Side-chain substitutions in a minibinder against a bacterial YjbQ family protein

We start with a 70-residue minibinder that lays its first and third helices, along with a loop, against a mostly loop-built surface of a bacterial YjbQ family protein.

Here is the starting design: SNLTPEQRKAYEEAYAFLQKMIVDYQKKKALLARGGSEEELAPYAYLPNMNDEDYRIAKKKLAAFGRVLQ

And here is the target: MTRQVEFRLRAYPQGFHLVTDEILNKLPELPEFGLLHLFIKHTSAALTINENADPTVRTDFTAFFNRNYPMEPYFKHDLEGNDDMPAHIKSSVIGTSIIIPITNKRLNLGTWQGIYLCEFRHHGGERKIVATILE

A model of the two together, with the target as the first chain:
Amino acid sequence: MTRQVEFRLRAYPQGFHLVTDEILNKLPELPEFGLLHLFIKHTSAALTINENADPTVRTDFTAFFNRNYPMEPYFKHDLEGNDDMPAHIKSSVIGTSIIIPITNKRLNLGTWQGIYLCEFRHHGGERKIVATILE
Amino acid sequence: SNLTPEQRKAYEEAYAFLQKMIVDYQKKKALLARGGSEEELAPYAYLPNMNDEDYRIAKKKLAAFGRVLQ
């Protein structure tokens, strides 16, 4: 059986943000076991799974991606501001979907794993997510 | 340490998260040992796979974040 919902995450500033609980609050009741597929419907943001405890992990992700994916003089796509083409690249480097096992009606994440919204634009607004539950 | 207000808030939130996990892990273990009901265990369901190694790691992280906040 497959269920699907669409929702928006609130607007976040540019950077990496822990959004596990916000996503969980938007989902229907989870089955005893299955898969959760999350897809972000944007070309300038991404989803990933990483550490949920130490905030410096997210700080360092933000700094690393800003330093290593700048606007470059050879980019032809330059009409949408200096953060747009870098955001497109970063979105594809990290990826736009994740799959998480469901066990005992909960996300079967490791103790230190959380869901990150990777917001690459400075004014990206609310981001649209499609959640598909497979049991 | 020389934290900005934003950094201090982030570490304070992380510290509180770890404290809750440590306390809740011990409560969950005690309930499981005496056969606690599903209703009694529900508040601790967010720790489905936390084990003694994770508990040890949480205590180390708590101590480290405590030193950052001094």

The binder gathers Leu18, Met21, Ile57, Ala58 and Lys61 around target Trp112. Its Asp54 hydrogen-bonds to target Thr111 and Trp112, while its Ala10 and Tyr11 rest on target Pro55. All the structures are modeled, so take every effect on binding as a prediction, with nothing measured.

Each trial changes the best design so far, which we call the parent. Residues belong to the binder unless I assign them to the target.

We begin with F65V, in the third helix, where Phe65 lies against target Ala53 and Asp54. Note that this leaves predicted affinity about as it is, and we keep the parent. Valine makes no lasting contact with the target, which suggests that the ring contributes little.

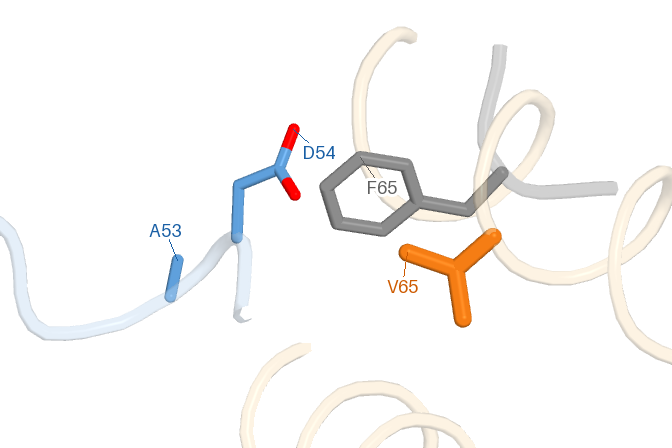
F65V is shown beside target Ala53 and Asp54, with the old side chain gray, the new one orange and the target's residues blue. These views use one predicted model apiece and draw its polar contacts as dashes; some don't hold up in repeat predictions, and the text doesn't count them.

Next is P48M, at a loop proline that has no stable contact with the target. Here predicted binding improves greatly over the parent, and we carry the substitution forward. Met48 packs against target Thr103, and its neighbors gain hydrogen bonds: Asn49 to the backbone of target Leu109, and the backbones of Asn49 and Met50 to target Thr111. Proline restricts backbone geometry, so replacing it may let the whole loop settle onto the target.

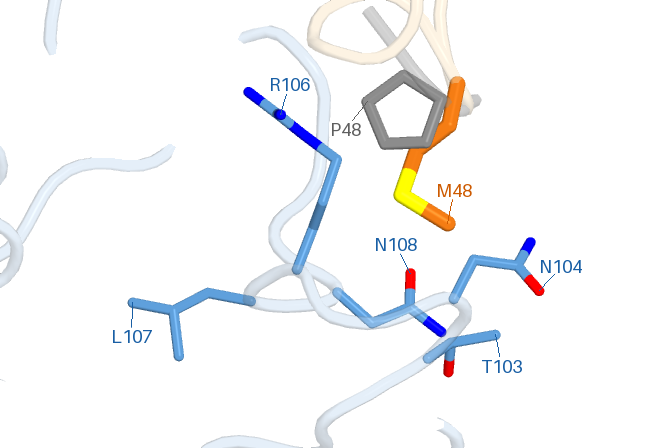
P48M is shown with target Thr103, Asn104 and Asn108.

In M48Q/N49S/A58F, we change that methionine on target Thr103, the asparagine bonded to target Asn108, Leu109 and Thr111, and an alanine against target Trp112. Predicted affinity for this variant goes down sharply. No reliable pose emerges, so we cannot read new contacts. Serine may be too short for the asparagine's bonds, or phenylalanine too large for the alanine's space.

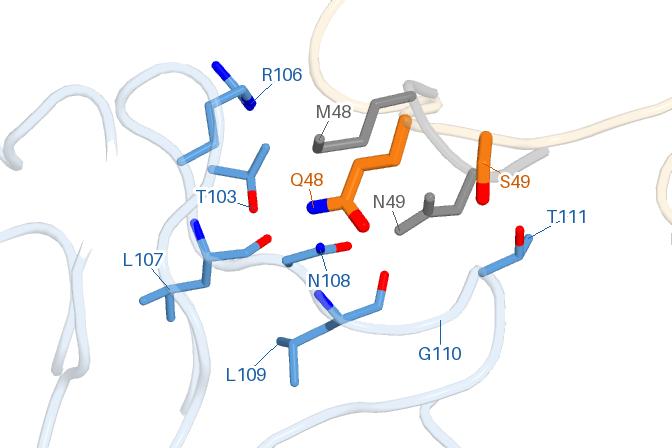
M48Q and N49S are laid onto the parent's pose near target Thr103, Asn108, Leu109 and Thr111.

Now consider A10R/A58S/K61Q. Ala10 touches target Pro55, Ala58 and Lys61 touch target Trp112, and the lysine also forms a salt bridge with target Glu51. With these substitutions, the predicted interaction is severely undermined, and the binder's placement becomes uncertain. Glutamine lacks the charge for that bridge, which is one plausible cause, though either alanine replacement could also matter.

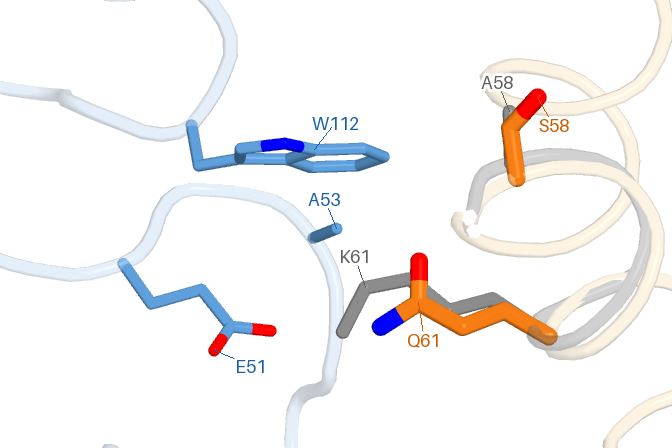
K61Q and A58S appear with target Glu51, Ala53 and Trp112.

M21F/M48W/D54I alters the methionines resting on target Trp112 and Thr103, respectively, and the aspartate bonded to target Thr111 and Trp112. This set greatly weakens predicted affinity, leaving no trustworthy pose. Isoleucine cannot supply side-chain hydrogen bonds, and two new aromatic rings may crowd the interface, but we cannot separate these effects.

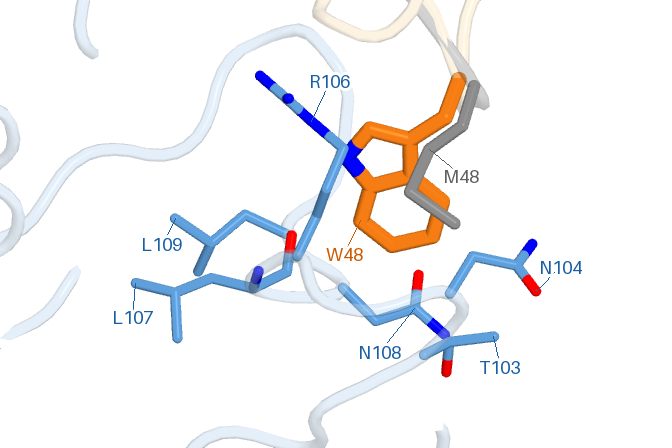
M48W is overlaid on the parent's pose beside target Thr103, Asn104 and Asn108.

Take Y11W/M21L/M48Q, where the old residues touch target Pro55, Trp112 and Thr103, in that order. Modeled binding improves over the parent, and all three substitutions go forward. Trp11 covers target Pro55 and Thr56, Leu21 stays on target Trp112, and Gln48 hydrogen-bonds to target Asn104 and the backbone of target Thr103. The broader ring and new bonds may outweigh two losses, the packing of Ala10 and the backbone bond from Met50.

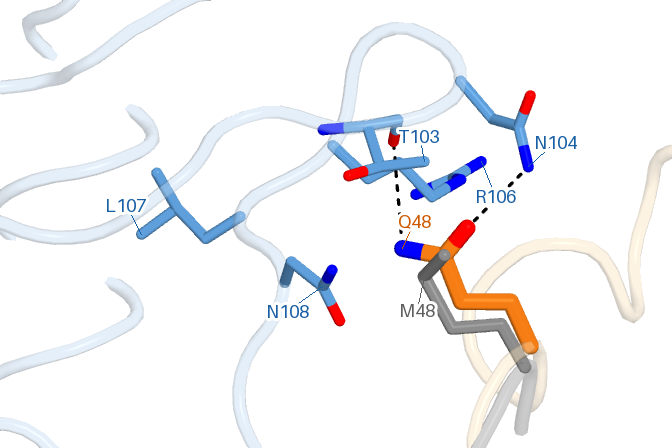
M48Q is shown among target Thr103, Asn104 and Arg106.

Q48D/N49S/M50S changes three consecutive loop residues: the glutamine we just described, the asparagine bonded to target Asn108, Leu109 and Thr111, and the methionine on target Thr111. Predicted affinity falls steeply, and the variant cannot be placed with confidence. All three side chains get shorter, so the loop may no longer reach its partners.

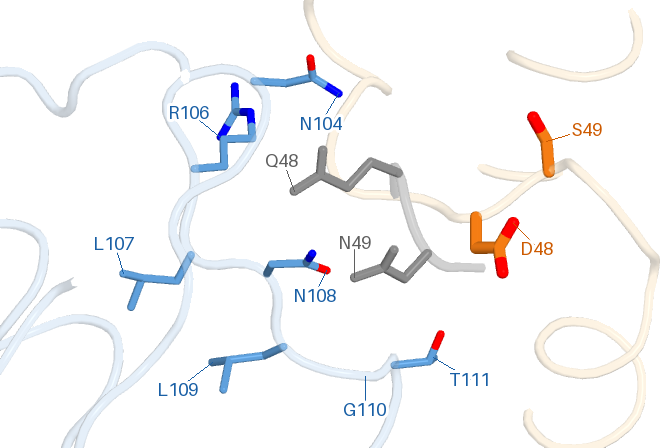
Q48D and N49S are laid onto the parent's pose near target Asn104, Asn108 and Thr111.

With A45D/Q48Y/N49Y, we replace an alanine touching target Arg106, together with the same hydrogen-bonding glutamine and asparagine. As a result, the modeled interaction is undermined. Asp45 forms a salt bridge with target Arg106, and both tyrosines pack against that arginine, Tyr48 bonding to target Asn104 and Tyr49 to the backbone of target Thr103. But the original Asn49 bonds are gone, and Phe17 leaves target Asn52. The new contacts apparently do not repay those losses.

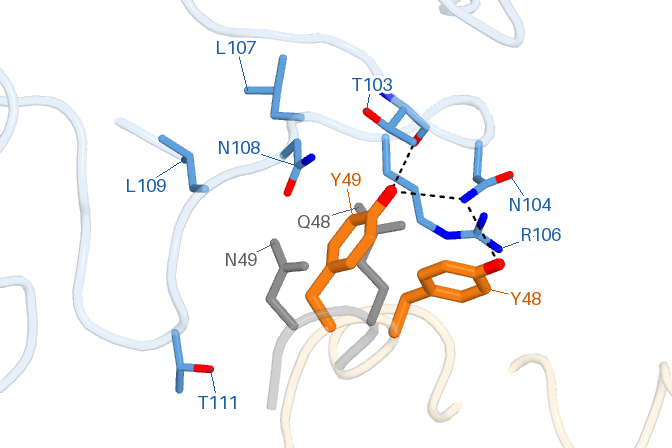
N49Y and Q48Y appear with target Thr103, Asn104, Arg106 and Asn108.

A14F takes us to the first helix, where Ala14 sits against target Pro55. Note that this substitution weakens predicted affinity by a wide margin. The ring touches target Ala53, Asp54 and Pro55, and Ala10 regains target Pro55, while Phe65 loses target Ala53. These contacts do not explain so large a drop, though the ring may be too bulky for a close approach.

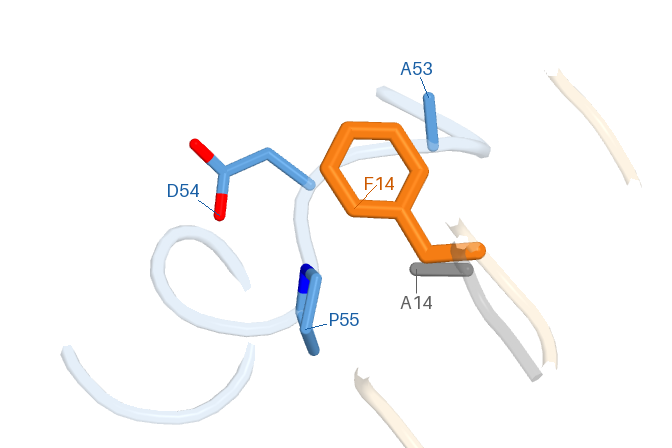
A14F is shown against target Ala53, Asp54 and Pro55.

In W11Y/I22L/G36A, only Trp11 has steady partners, target Pro55 and Thr56. Computed binding deteriorates relative to the parent. Tyr11 keeps target Pro55 but misses target Thr56, Ala10 returns to the proline, and Leu22 and Ala36 remain off the interface. The smaller ring is the likeliest cause, although the other two could act through the binder's own fold.

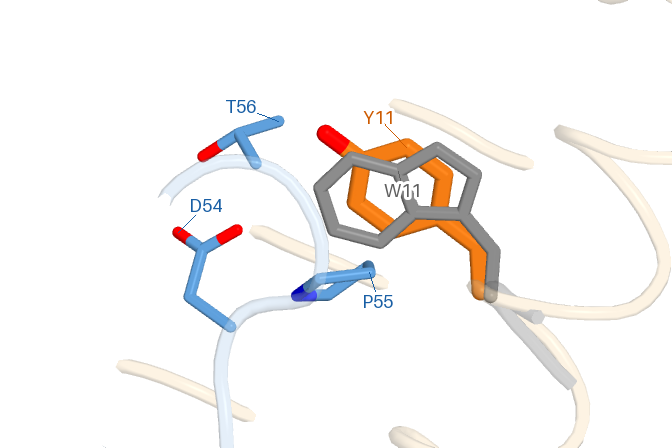
W11Y is shown beside target Asp54, Pro55 and Thr56.

Next comes Y46W/Q48Y/I57R. Tyr46 only grazes target Arg106, Gln48 bonds to target Thr103 and Asn104, and Ile57 leans on target Trp112. Predicted affinity for this variant goes down. Trp46 and Arg57 keep their predecessors' contacts, Tyr48 bonds to target Asn108 instead, and Leu21 gains target Thr111. Asn49 loses its backbone bond to that threonine, so a displaced loop may be part of the cost.

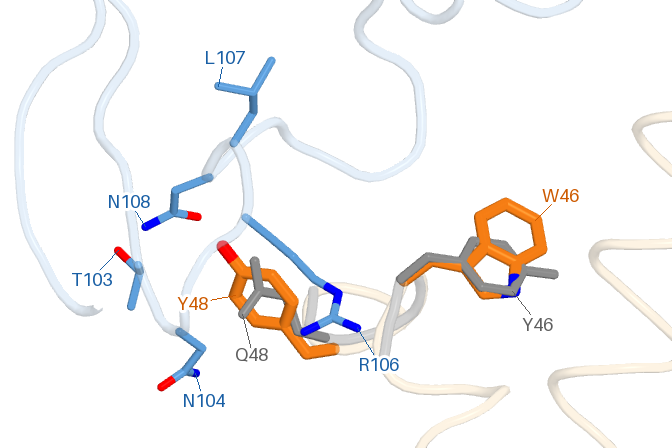
Q48Y and Y46W appear with target Asn104, Arg106 and Asn108.

A10K/Y46E/M50N replaces two residues that brush target Pro55 and Arg106, respectively, and the methionine on target Thr111. Owing to these changes, the predicted interaction is badly undermined. Glu46 gains a salt bridge with target Arg106, but Lys10 and Asn50 find no stable partner. Ala45 also leaves that arginine, and Gln48 and Asn49 lose their bonds to target Asn104 and Asn108. Again, a new charge pair seems unable to offset a loosened loop.

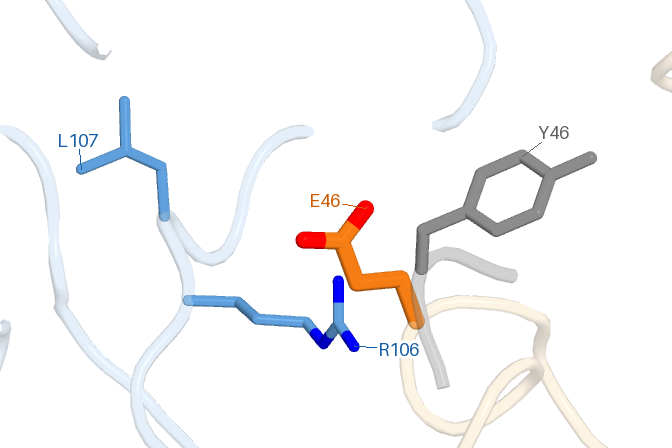
Y46E is shown near target Arg106 and Leu107, with the parent laid onto the variant's pose.

M50I changes only the methionine on target Thr111. Predicted binding deteriorates sharply against the parent. Isoleucine hardly reaches the threonine. Both side chains are hydrophobic, so the difference is probably shape: methionine is long and flexible, whereas isoleucine is shorter and branches close to the backbone.

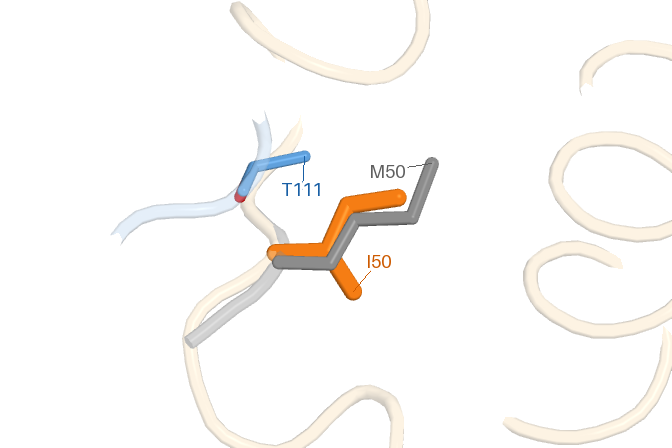
M50I is shown beside target Thr111.

D54I, on its own, replaces the binder aspartate that hydrogen-bonds to target Thr111 and Trp112. This weakens expected affinity for the target. Isoleucine packs against both residues but bonds to neither, and Met50 comes away from target Thr111. Nonpolar contact appears to be a poor exchange for these polar bonds.

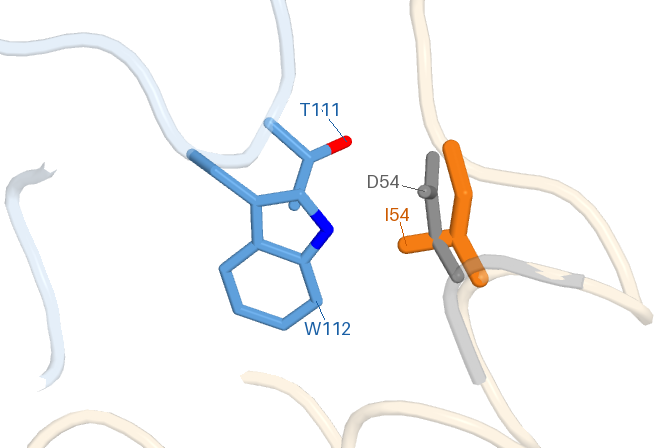
D54I is shown with target Thr111 and Trp112.

Now we have A45W/N49L/F65R. Ala45 touches target Arg106, Asn49 bonds to target Asn108, Leu109 and Thr111, and Phe65 lies on target Ala53 and Asp54. Predicted affinity goes far down, with no dependable pose to inspect. Losing the asparagine's amide is a reasonable suspect, though the two large newcomers may contribute.

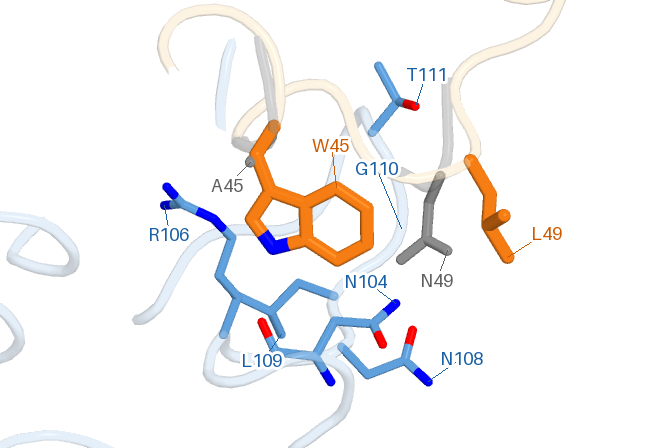
A45W and N49L are overlaid on the parent's pose near target Arg106, Asn108 and Leu109.

A14F/F17Y/N49Y changes the alanine on target Pro55, the phenylalanine on target Asn52 and Ala53, and that same bonded asparagine. Together they strongly undermine the modeled interaction, and the binder's position is unresolved. A14F is costly alone and may be enough to account for this, so we learn little about Tyr17.

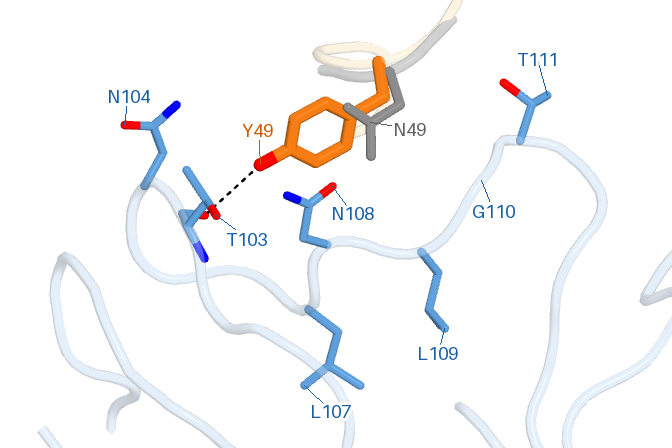
N49Y appears with target Thr103, Asn108, Leu109 and Thr111.

In L18V/Q48M/F65S, the leucine touches target Trp112, the glutamine bonds to target Thr103 and Asn104, and the phenylalanine covers target Ala53 and Asp54. This combination improves predicted affinity and becomes the parent. Val18 only skims target Ala53 and Trp112, Met48 packs against target Asn108, and Ser65 has no lasting partner. Meanwhile, Ala10 regains target Pro55 and Trp11 extends onto target Asp54. Smaller side chains may let the first helix seat better, but no single substitution can take the credit.

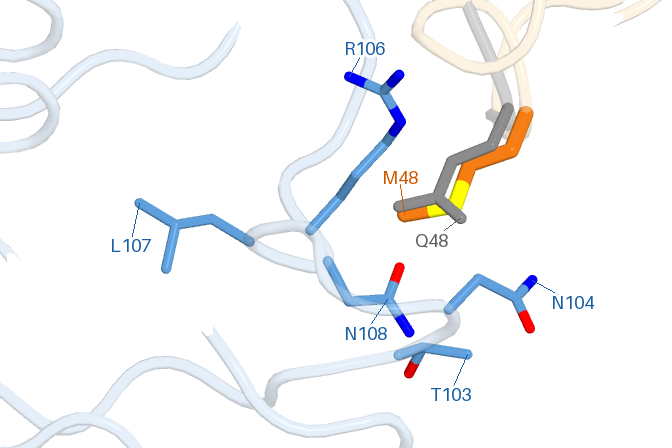
Q48M is shown among target Thr103, Asn104 and Asn108.

D54A trims the binder aspartate that both packs against and bonds to target Thr111 and Trp112. Predicted binding deteriorates compared with the parent. Alanine keeps only a packing contact with the threonine, and Met50 again loses its hold there. Since small and large nonpolar replacements both suffer, the hydrogen bonds probably matter, perhaps partly by keeping Met50 in place.

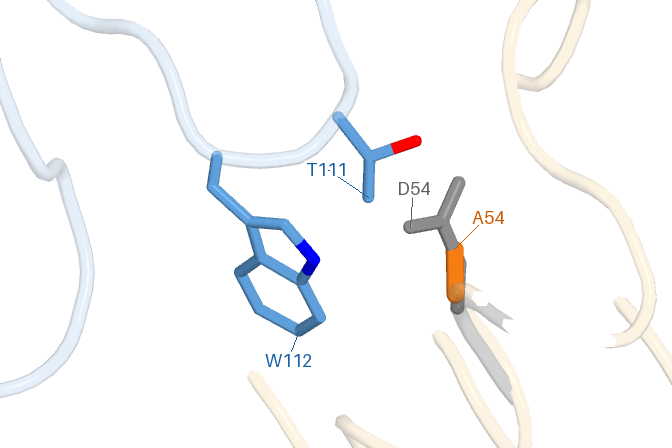
D54A is shown with target Thr111 and Trp112.

The best design overall therefore carries Y11W/L18V/M21L/P48M/F65S relative to the start. Its predicted binding is far better than the starting design's, and its interface is modeled with confidence.

Here is its sequence: SNLTPEQRKAWEEAYAFVQKLIVDYQKKKALLARGGSEEELAPYAYLMNMNDEDYRIAKKKLAASGRVLQ

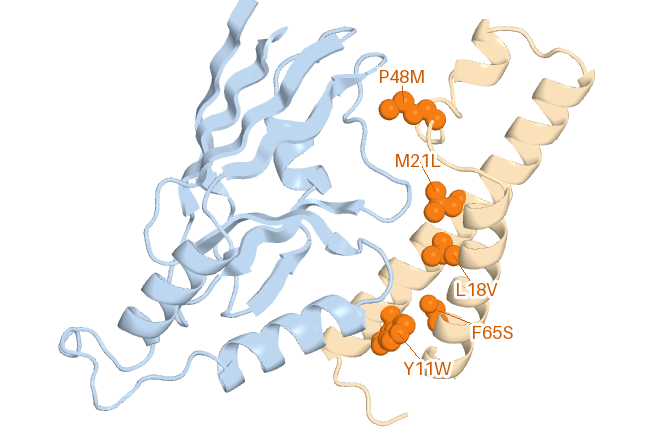
The whole final complex has the target in pale blue and the binder in pale orange, with side chains that differ from the start as orange spheres.

So what does this target want from a binder? The predictions favor a loop that follows target Asn108 through Thr111, with Asn49 supplying hydrogen bonds and Met50 a long, flexible hydrophobic side chain. Every variant replacing either fares worse, although Asn49 is never changed alone. Position 48 does far better with methionine than proline, and glutamine also appears workable. Around target Trp112, the favored arrangement has binder Asp54 for hydrogen bonds, Leu21, Ile57 and a small Ala58 for packing, and a positive Lys61 reaching target Glu51; only the aspartate is tested in isolation.

Along target Asn52 through Thr56, the predictions favor the aromatic rings of Trp11 and Phe17 beside small alanines at positions 10 and 14, while positions 18 and 65 seem able to do without large side chains. They argue against a bulky ring at 14, an early-branching side chain at 50, a nonpolar residue at 54, and giving up the loop's hydrogen bonds for a salt bridge with target Arg106.